Interviewer: What is the target, and where is the site?

Designer: It is ThiS, a bacterial sulfur carrier protein. The site spans an early strand, a helix with the loop after it, and part of a strand near the C-terminus.

Interviewer: The target sequence is: MQVQVNSEKIEIEEGLTIDKFFFSYANKEARGVALAVNDSVVSRKDWAQTVLHENDRILIITATQGG

The starting antibody Fv is: VH: QVQLVQSGAEVKKPGASVKVSCKASGYTFTDYPLNWVRQATGQGLEWMGGMNLEYGDTGYAQKFQGRVTMTTNTAISTAYMELSSLRSEDTAVYYCVRINLYFDGDPLPTKVEPWGQGTLVTVSS VL: QSVLTQPPSASGTPGQRVTISCSGSSSKIAGLFISWYQQLPGTAPKLLIYSNNNRPSGVPDRFSGSKSGTSASLAIGGLQSEDEADYYCAAIMFGGVPYEVFGGGTRLTVL

Computed backbone of the complex, before any changes:
């Protein structure tokens, strides 16, 4: 299925939760990010229970950590 | 220098199992996903499965589900692929390959090569 | 389970420009990050192009990739006899673990 990540269309497996998607997509240095789906922020505690759907708009917001 | 070095060629009889190793060097083993890909003689490349070592997840291609097991020994930076109930159709070269992931505004995955050198597995009666 | 289709063969003469196509369903190609690999006989695949049109360090600029509409293409300019090889397109899939799905491959003959 296709979703949009920031400004890019990305092909992902169907029925994926946010945590499974994120750890498949981002490297280890992407800690400290916030994530929104369809303009609603999803707390990290909810990532494992939140299923993505076709054409979901995912916004990944990087919080830069000093060092 | 980033390298993946695989175990040597094997000859097996139908119904046996084979376990291929892939030793990583030159990078932090657990920071990158690893995939296994095979290629039968004169045929194309076929994904078998992989591991996201950072959080310990494993996925198998449906064709191999129930016959393949992928494991690691992180103390020696080594991945293993075991294929059971071998058939003549499993005669192939087996490769391990590292997947580079990017995020945070960088280009999407840069495939820095290391593919392993390949391990020929021959299944014959 | 390959969603990517390549012609089984291609040919050209030294100095020519050759293109190799990689096609799939229109909606799936639009969301795919296409890689291209060169495989010389008896060797592991070598990455030529990643993320549709990027060359790794050490790959000559006569190799180029593009994606448009329902297909992706590898172009090889200034064809050389050393370019005789098998060429694979692949796409990155995100699904618990990241992986590549491969096209069927194209055997390039340099005449």
């Amino acid at each position: 299925m296709q979703v949009q990540v920031n400004s890019e269309k990305i092909e992902i497996e169907e029925g994926l939760t946010i945590d499974k998607f994120f750890f498949s997509y981002a490297n280890k240095e992407a800690r400290g990010v916030a994530l929104a789906v369809n303009d609603s922020v999803v707390s990290r505690k909810d990532w494992a229970q939140t299923v993505l759907h076709e054409n979901d708009r995912i916004l990944i917001i990087t919080a830069t950590q000093g060092g | 220098q980033v390298q993946l070095v695989q175990s040597g060629a094997e000859v097996k009889k139908p119904g046996a199992s084979v376990k291929v190793s892939c030793k990583a060097s030159g990078y932090t083993f657990t920071d990158y996903p690893l995939n296994w890909v095979r290629q039968a003689t004169g045929q194309g490349l076929e994904w078998m499965g992989g591991m996201n070592l950072e959080y310990g997840d494993t996925g198998y291609a449906q064709k191999f589900q129930g016959r393949v097991t992928m494991t690691t020994n992180t103390a020696i930076s080594t991945a293993y692929m075991e294929l059971s109930s071998l058939r003549s159709e499993d005669t192939a070269v087996y490769y391990c390959v590292r997947i580079n992931l990017y995020f945070d505004g960088d280009p999407l995955p840069t495939k820095v090569e290391p593919w392993g050198q390949g391990t020929l597995v021959t299944v014959s009666s | 389970q390959s969603v990517l289709t390549q012609p089984p063969s291609a040919s050209g003469t030294p100095g020519q420009r050759v293109t190799i196509s990689c096609s799939g369903s229109s909606s799936k190609i639009a969301g795919l990050f296409i890689s291209w690999y060169q495989q010389l006989p008896g060797t592991a695949p070598k990455l030529l192009i990643y993320s549709n049109n990027n060359r790794p360090s050490g790959v000559p600029d006569r190799f180029s990739g593009s994606k448009s509409g329902t297909s992706a293409s590898l172009a090889i300019g200034g064809l050389q006899s050393e370019d005789e090889a098998d060429y694979y397109c692949a796409a990155i899939m995100f699904g618990g673990v990241p992986y590549e799905v491969f096209g069927g491959g194209t055997r390039l003959t340099v005449l």

How should we read the results?

Designer: Every structure, and every gain, loss or tie, is computed rather than measured. H: and L: mark the antibody's heavy and light chains, and target residues have no prefix. Numbering is sequential along each chain.

Interviewer: The first candidate is H:D57->W + H:Y102->F + L:G31->N. H:D57 forms a salt bridge with K20, H:Y102 grazes Y25 to N27, and L:G31 shares a backbone hydrogen bond with E11. What is the predicted effect on binding?

Designer: Improvement. This becomes the running best. H:W57 lies against D19, K20 and F23, while H:F102 stays peripheral. L:N31 keeps the backbone bond, hydrogen-bonds to Q2 and touches K9 and I10. The added contact may help, but no single mutation can take the credit.

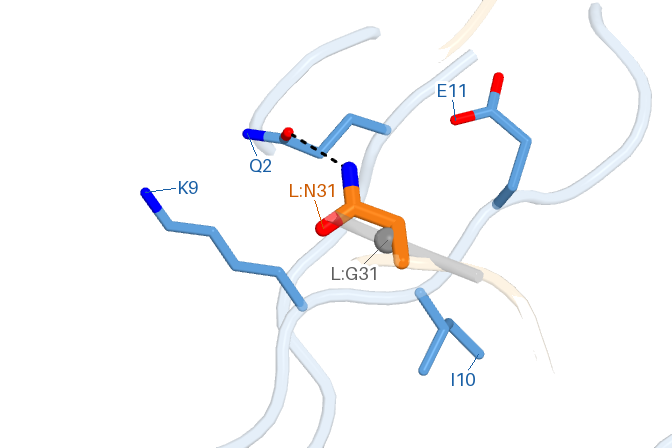
L:G31->N beside Q2, K9, I10 and E11, with the old side chain gray, the new one orange and target residues blue. Only one of the repeated predictions is pictured each time, with dashes for its possible hydrogen bonds; a bond that most other predictions lack is treated as absent in the text.

Interviewer: In CDR-L3, L:F94 rests against I10, I12, S24 and Y25, and its backbone pairs with that of E13. L:F94->L: keep or toss?

Designer: Toss; predicted binding worsens sharply. No reliable pose emerges. Leucine is also hydrophobic, but is probably too small to replace a ring spanning strand and helix.

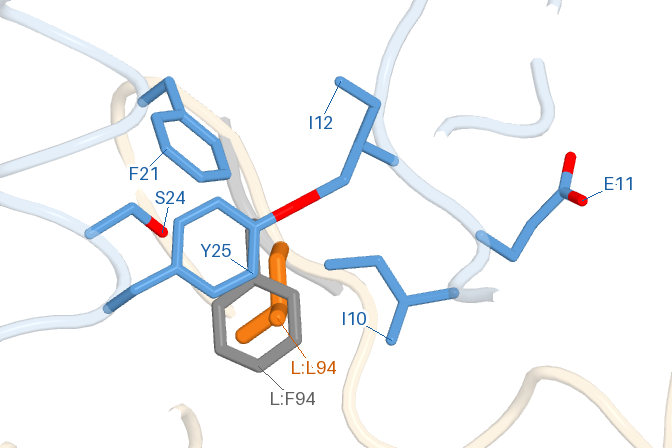
L:F94->L with I10, I12, S24 and Y25.

Interviewer: H:G105 has no stable contact, L:M93 skims E11 to I12 and E13, and L:P98 leans on S24. Is H:G105->L + L:M93->K + L:P98->I beneficial?

Designer: No, it is predicted to be highly detrimental. The antibody cannot be placed with confidence. Replacing a glycine and a proline may distort the loops, though the effects cannot be separated.

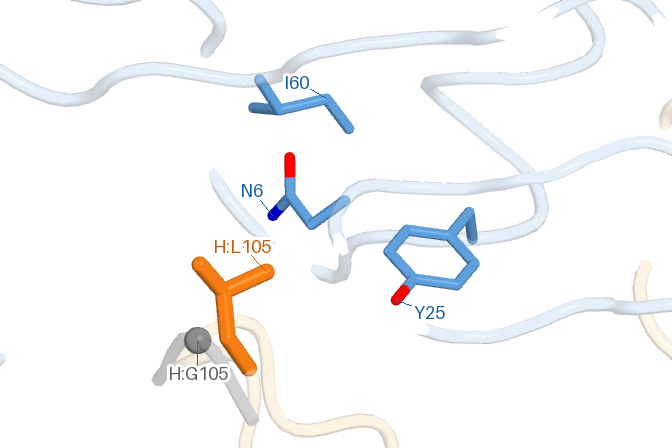
H:G105->L with N6, Y25 and I60.

Interviewer: L:S27, in CDR-L1, makes no lasting contact. What is the binding consequence of L:S27->F?

Designer: Essentially none is predicted, so serine stays. The ring only brushes E11, probably too peripheral to matter, although elsewhere H:F103 picks up A30 and H:P107 picks up Y25.

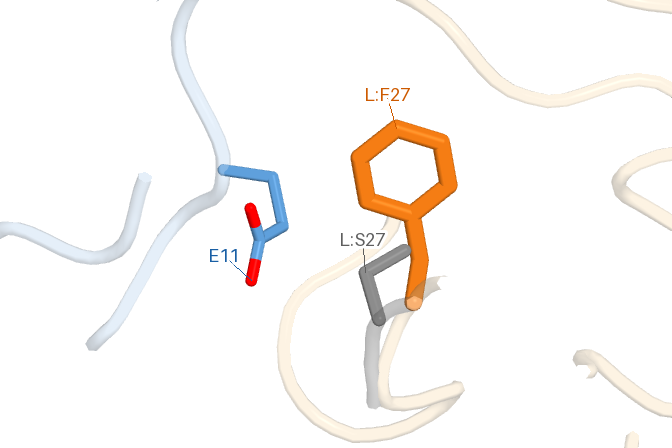
L:S27->F with E11.

Interviewer: L:L32 touches E11, L:M93 lightly meets the same strand, and L:G96 has a backbone bond with K20. Keep or toss L:L32->Y + L:M93->K + L:G96->E?

Designer: Toss; modelled binding is far worse. With no trustworthy pose, the contacts cannot tell us which mutation is responsible.

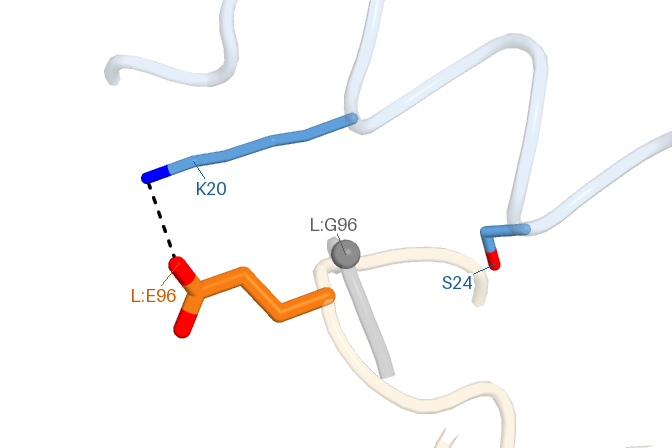
L:G96->E with K20 and S24.

Interviewer: In CDR-H3, H:L101 sits against S24, A26 and N27, and its backbone bonds to N27. Does H:L101->N help engagement?

Designer: Yes, it is predicted to help, and it joins the running best. Asparagine hydrogen-bonds to the backbone of F23 and S24 while still touching N27. Satisfying those backbone groups seems to outweigh losing the H:N52 bond to F23 and the L:N31 packing against Q2.

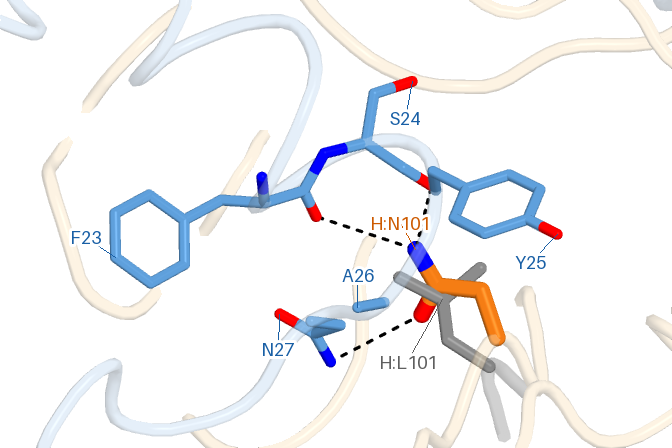
H:L101->N with the stretch from F23 to N27.

Interviewer: The backbone of L:G95 bonds to S24. A verdict on the computed effect of L:G95->S?

Designer: Decline. Serine keeps that bond and adds one to E13, and the two contacts just lost return. However, L:Y99 loses its own bond to E13, so serine may be displacing a better partner.

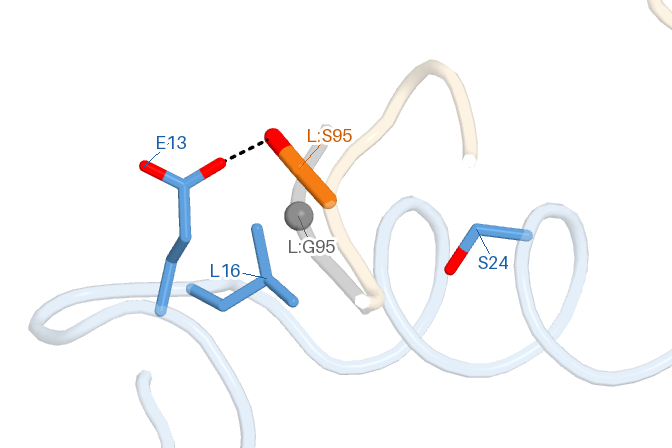
L:G95->S with E13, L16 and S24.

Interviewer: H:F102 only grazes A26 and N27. Would you keep H:F102->W?

Designer: Either way, predicted binding is about the same, so phenylalanine remains. Tryptophan settles against N27 and K28, but covering such polar side chains apparently earns little.

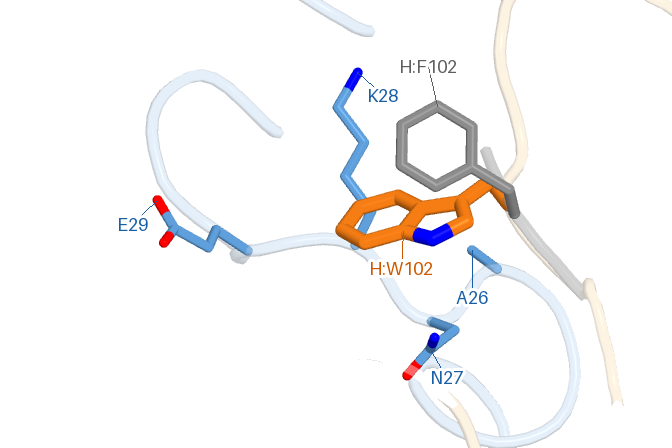
H:F102->W with A26, N27, K28 and E29.

Interviewer: H:N101 bonds to the F23 and S24 backbone and touches N27. Can H:N101->I be regarded as beneficial?

Designer: No, it is detrimental in the prediction. Isoleucine contacts A26 and N27, but its side chain cannot make hydrogen bonds, which is the likely cost. L:F94 also loses contact with I10 and I12.

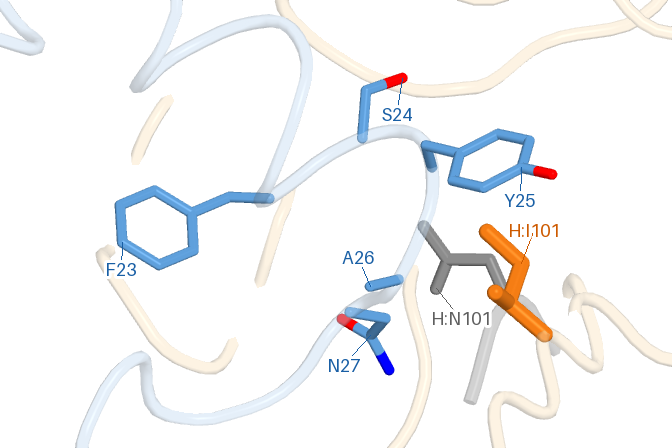
H:N101->I with F23, S24, A26 and N27.

Interviewer: L:F94 still lies across I10, I12, S24 and Y25. How would you sum up L:F94->E?

Designer: A steep predicted decline, with no dependable pose. Burying a charge among hydrophobic groups near acidic E11 and E13 is probably costly. Together with the leucine result, this suggests that the position needs a large nonpolar ring.

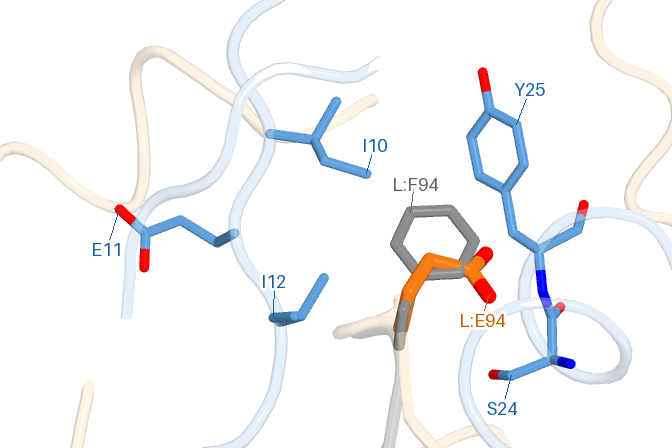
L:F94->E laid onto the earlier design's pose, with I10, E11, I12, S24 and Y25.

Interviewer: In CDR-H2, H:W57 covers D19, K20 and F23. H:W57->G: keep or toss?

Designer: Keep; predicted binding improves, giving a new running best. Glycine makes no stable contact itself, but H:N52 regains its bond to the F23 backbone, and H:Y55 reaches K28 and bonds to the E29 backbone. Removing bulk may let the loop seat better. So tryptophan's place in a successful combination did not make it the best choice here.

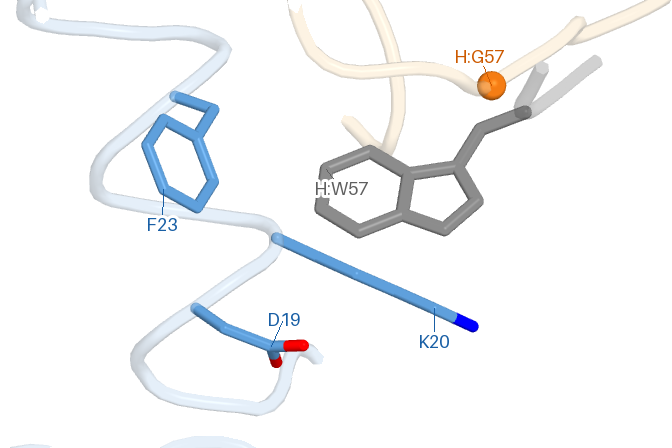
H:W57->G with D19, K20 and F23.

Interviewer: The backbones of H:D31 and L:G95 bond to N27 and S24 respectively, while L:G96 skims E13, L16, K20 and S24. Is H:D31->P + L:G95->S + L:G96->T an advantage?

Designer: No, it is expected to weaken binding. Proline and threonine keep much the same contacts. Serine again bonds to E13 as L:Y99 lets go of it, and H:P107 loses a contact with E8. Serine is a plausible culprit, since it is unfavorable alone.

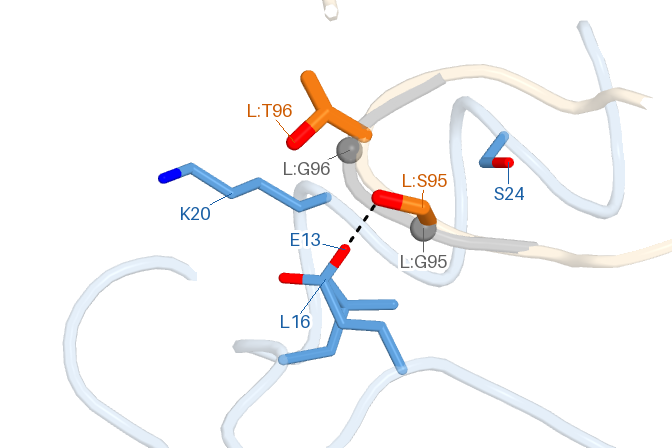
L:G95->S + L:G96->T with E13, L16, K20 and S24.

Interviewer: L:M93 now rests on E11. What is predicted for L:M93->K?

Designer: Improvement. It enters the running best. Lysine lies along E11, I12 and E13, where its positive charge plausibly suits the acidic surface, though no salt bridge appears. L:F94 gains a backbone bond with E11 and L:V97 gains one to S24, while L:N31 loses I10 and L:F94 loses I12. The two earlier combinations containing this lysine probably suffer from their other mutations or their different background.

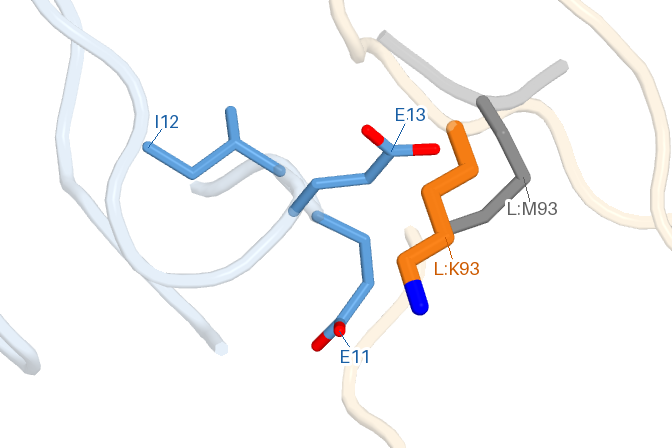
L:M93->K with E11, I12 and E13.

Interviewer: With L:K93 spanning E11 to E13, do you keep or toss L:K93->Y?

Designer: Toss; computed binding falls a long way. Tyrosine touches only E11, and the L:V97 bond to S24 disappears. A rigid, neutral ring seems unable to follow the strand as lysine does.

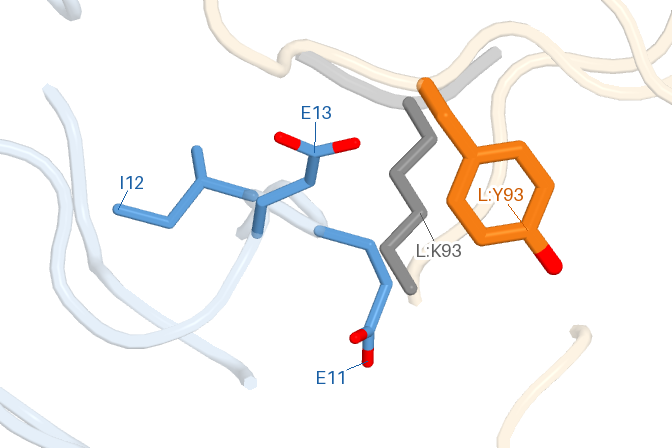
L:K93->Y with E11, I12 and E13.

Interviewer: H:N101 now bonds to the backbone of S24 and Y25, and to N27 through its own backbone. Does H:N101->E benefit binding?

Designer: No, it is predicted to hurt. Glutamate holds no steady contact, H:F103 loses T62, and L:F33 loses I10. Polarity alone seems insufficient: glutamate is longer and charged, and its side chain cannot donate hydrogen bonds to backbone carbonyls.

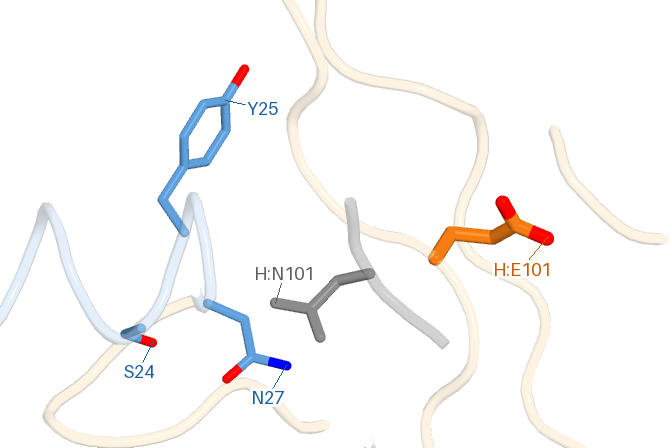
H:N101->E with S24, Y25 and N27.

Interviewer: H:P107, in CDR-H3, sits against Y25. What is your short verdict on H:P107->G?

Designer: A large predicted decline. The Y25 contact goes, and H:Y55 loses its hold on K28 and E29, although H:N101 gains A26. Proline probably supplies both a packing surface and stiffness that helps position the heavy chain.

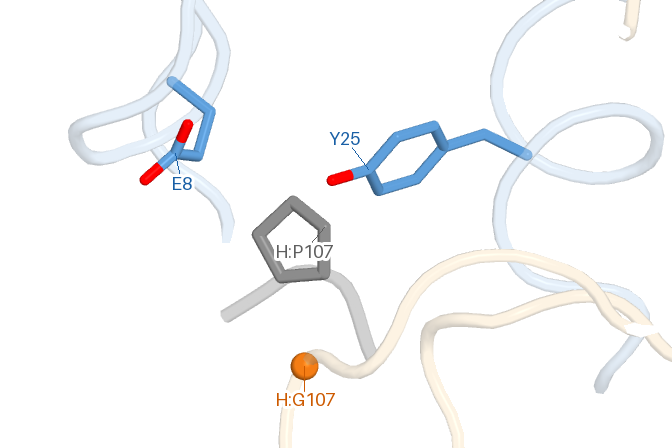
H:P107->G with E8 and Y25.

Interviewer: L:G95 bonds to S24, L:P98 leans on it, and L:G96 brushes E13, L16, K20 and S24. Keep or toss L:G95->D + L:G96->Y + L:P98->H?

Designer: Toss; expected binding is much worse, and no convincing pose is found. This turn may depend on glycine and proline for its shape, but the three effects are entangled.

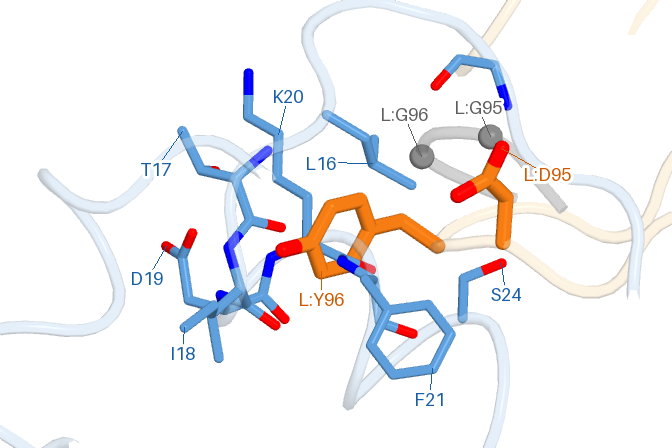
L:G95->D + L:G96->Y laid onto the earlier design's pose, with E13, L16, K20 and S24.

Interviewer: Which design is best overall?

Designer: The one carrying H:D57->G + H:L101->N + H:Y102->F + L:G31->N + L:M93->K. It is predicted to bind far better than the start, with a confidently modelled interface.

Its sequence is: VH: QVQLVQSGAEVKKPGASVKVSCKASGYTFTDYPLNWVRQATGQGLEWMGGMNLEYGGTGYAQKFQGRVTMTTNTAISTAYMELSSLRSEDTAVYYCVRINNFFDGDPLPTKVEPWGQGTLVTVSS VL: QSVLTQPPSASGTPGQRVTISCSGSSSKIANLFISWYQQLPGTAPKLLIYSNNNRPSGVPDRFSGSKSGTSASLAIGGLQSEDEADYYCAAIKFGGVPYEVFGGGTRLTVL

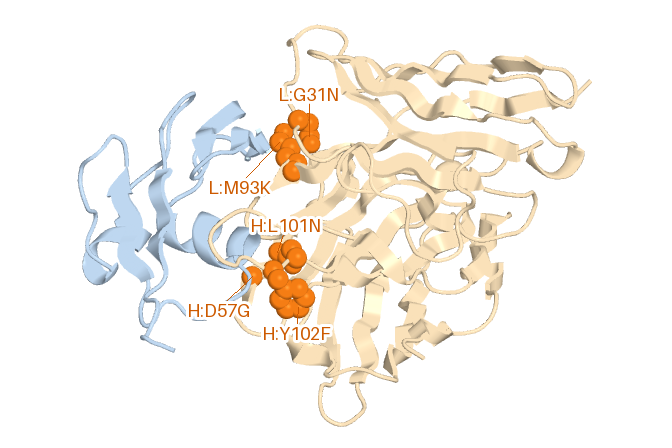
The whole final complex, with the target pale blue, the binder pale orange and side chains that differ from the start as orange spheres.

Interviewer: What does this target want from a binder?

Designer: The predictions favor an aromatic ring at L:F94, bridging I10 and the helix at S24 and Y25, while its backbone pairs with E11 and E13. Beside it they favor a flexible, positive L:K93, with L:Y99 left free to bond to E13.

On the heavy chain, they favor a small amide at H:N101 to meet the backbone at the helix end, and proline at H:P107 against Y25. H:F103 covers Y25, A26, I60 and T62, and H:Y55 lies along F23 and N27 to E29, apparently helped by the room that H:G57 leaves.

They disfavor leucine or glutamate in place of L:F94, tyrosine for L:K93, hydrophobic or acidic replacements for H:N101, glycine for H:P107, and added bulk in the turn around L:G95. Extra aromatic surface at L:S27 or H:F102 brings no predicted gain.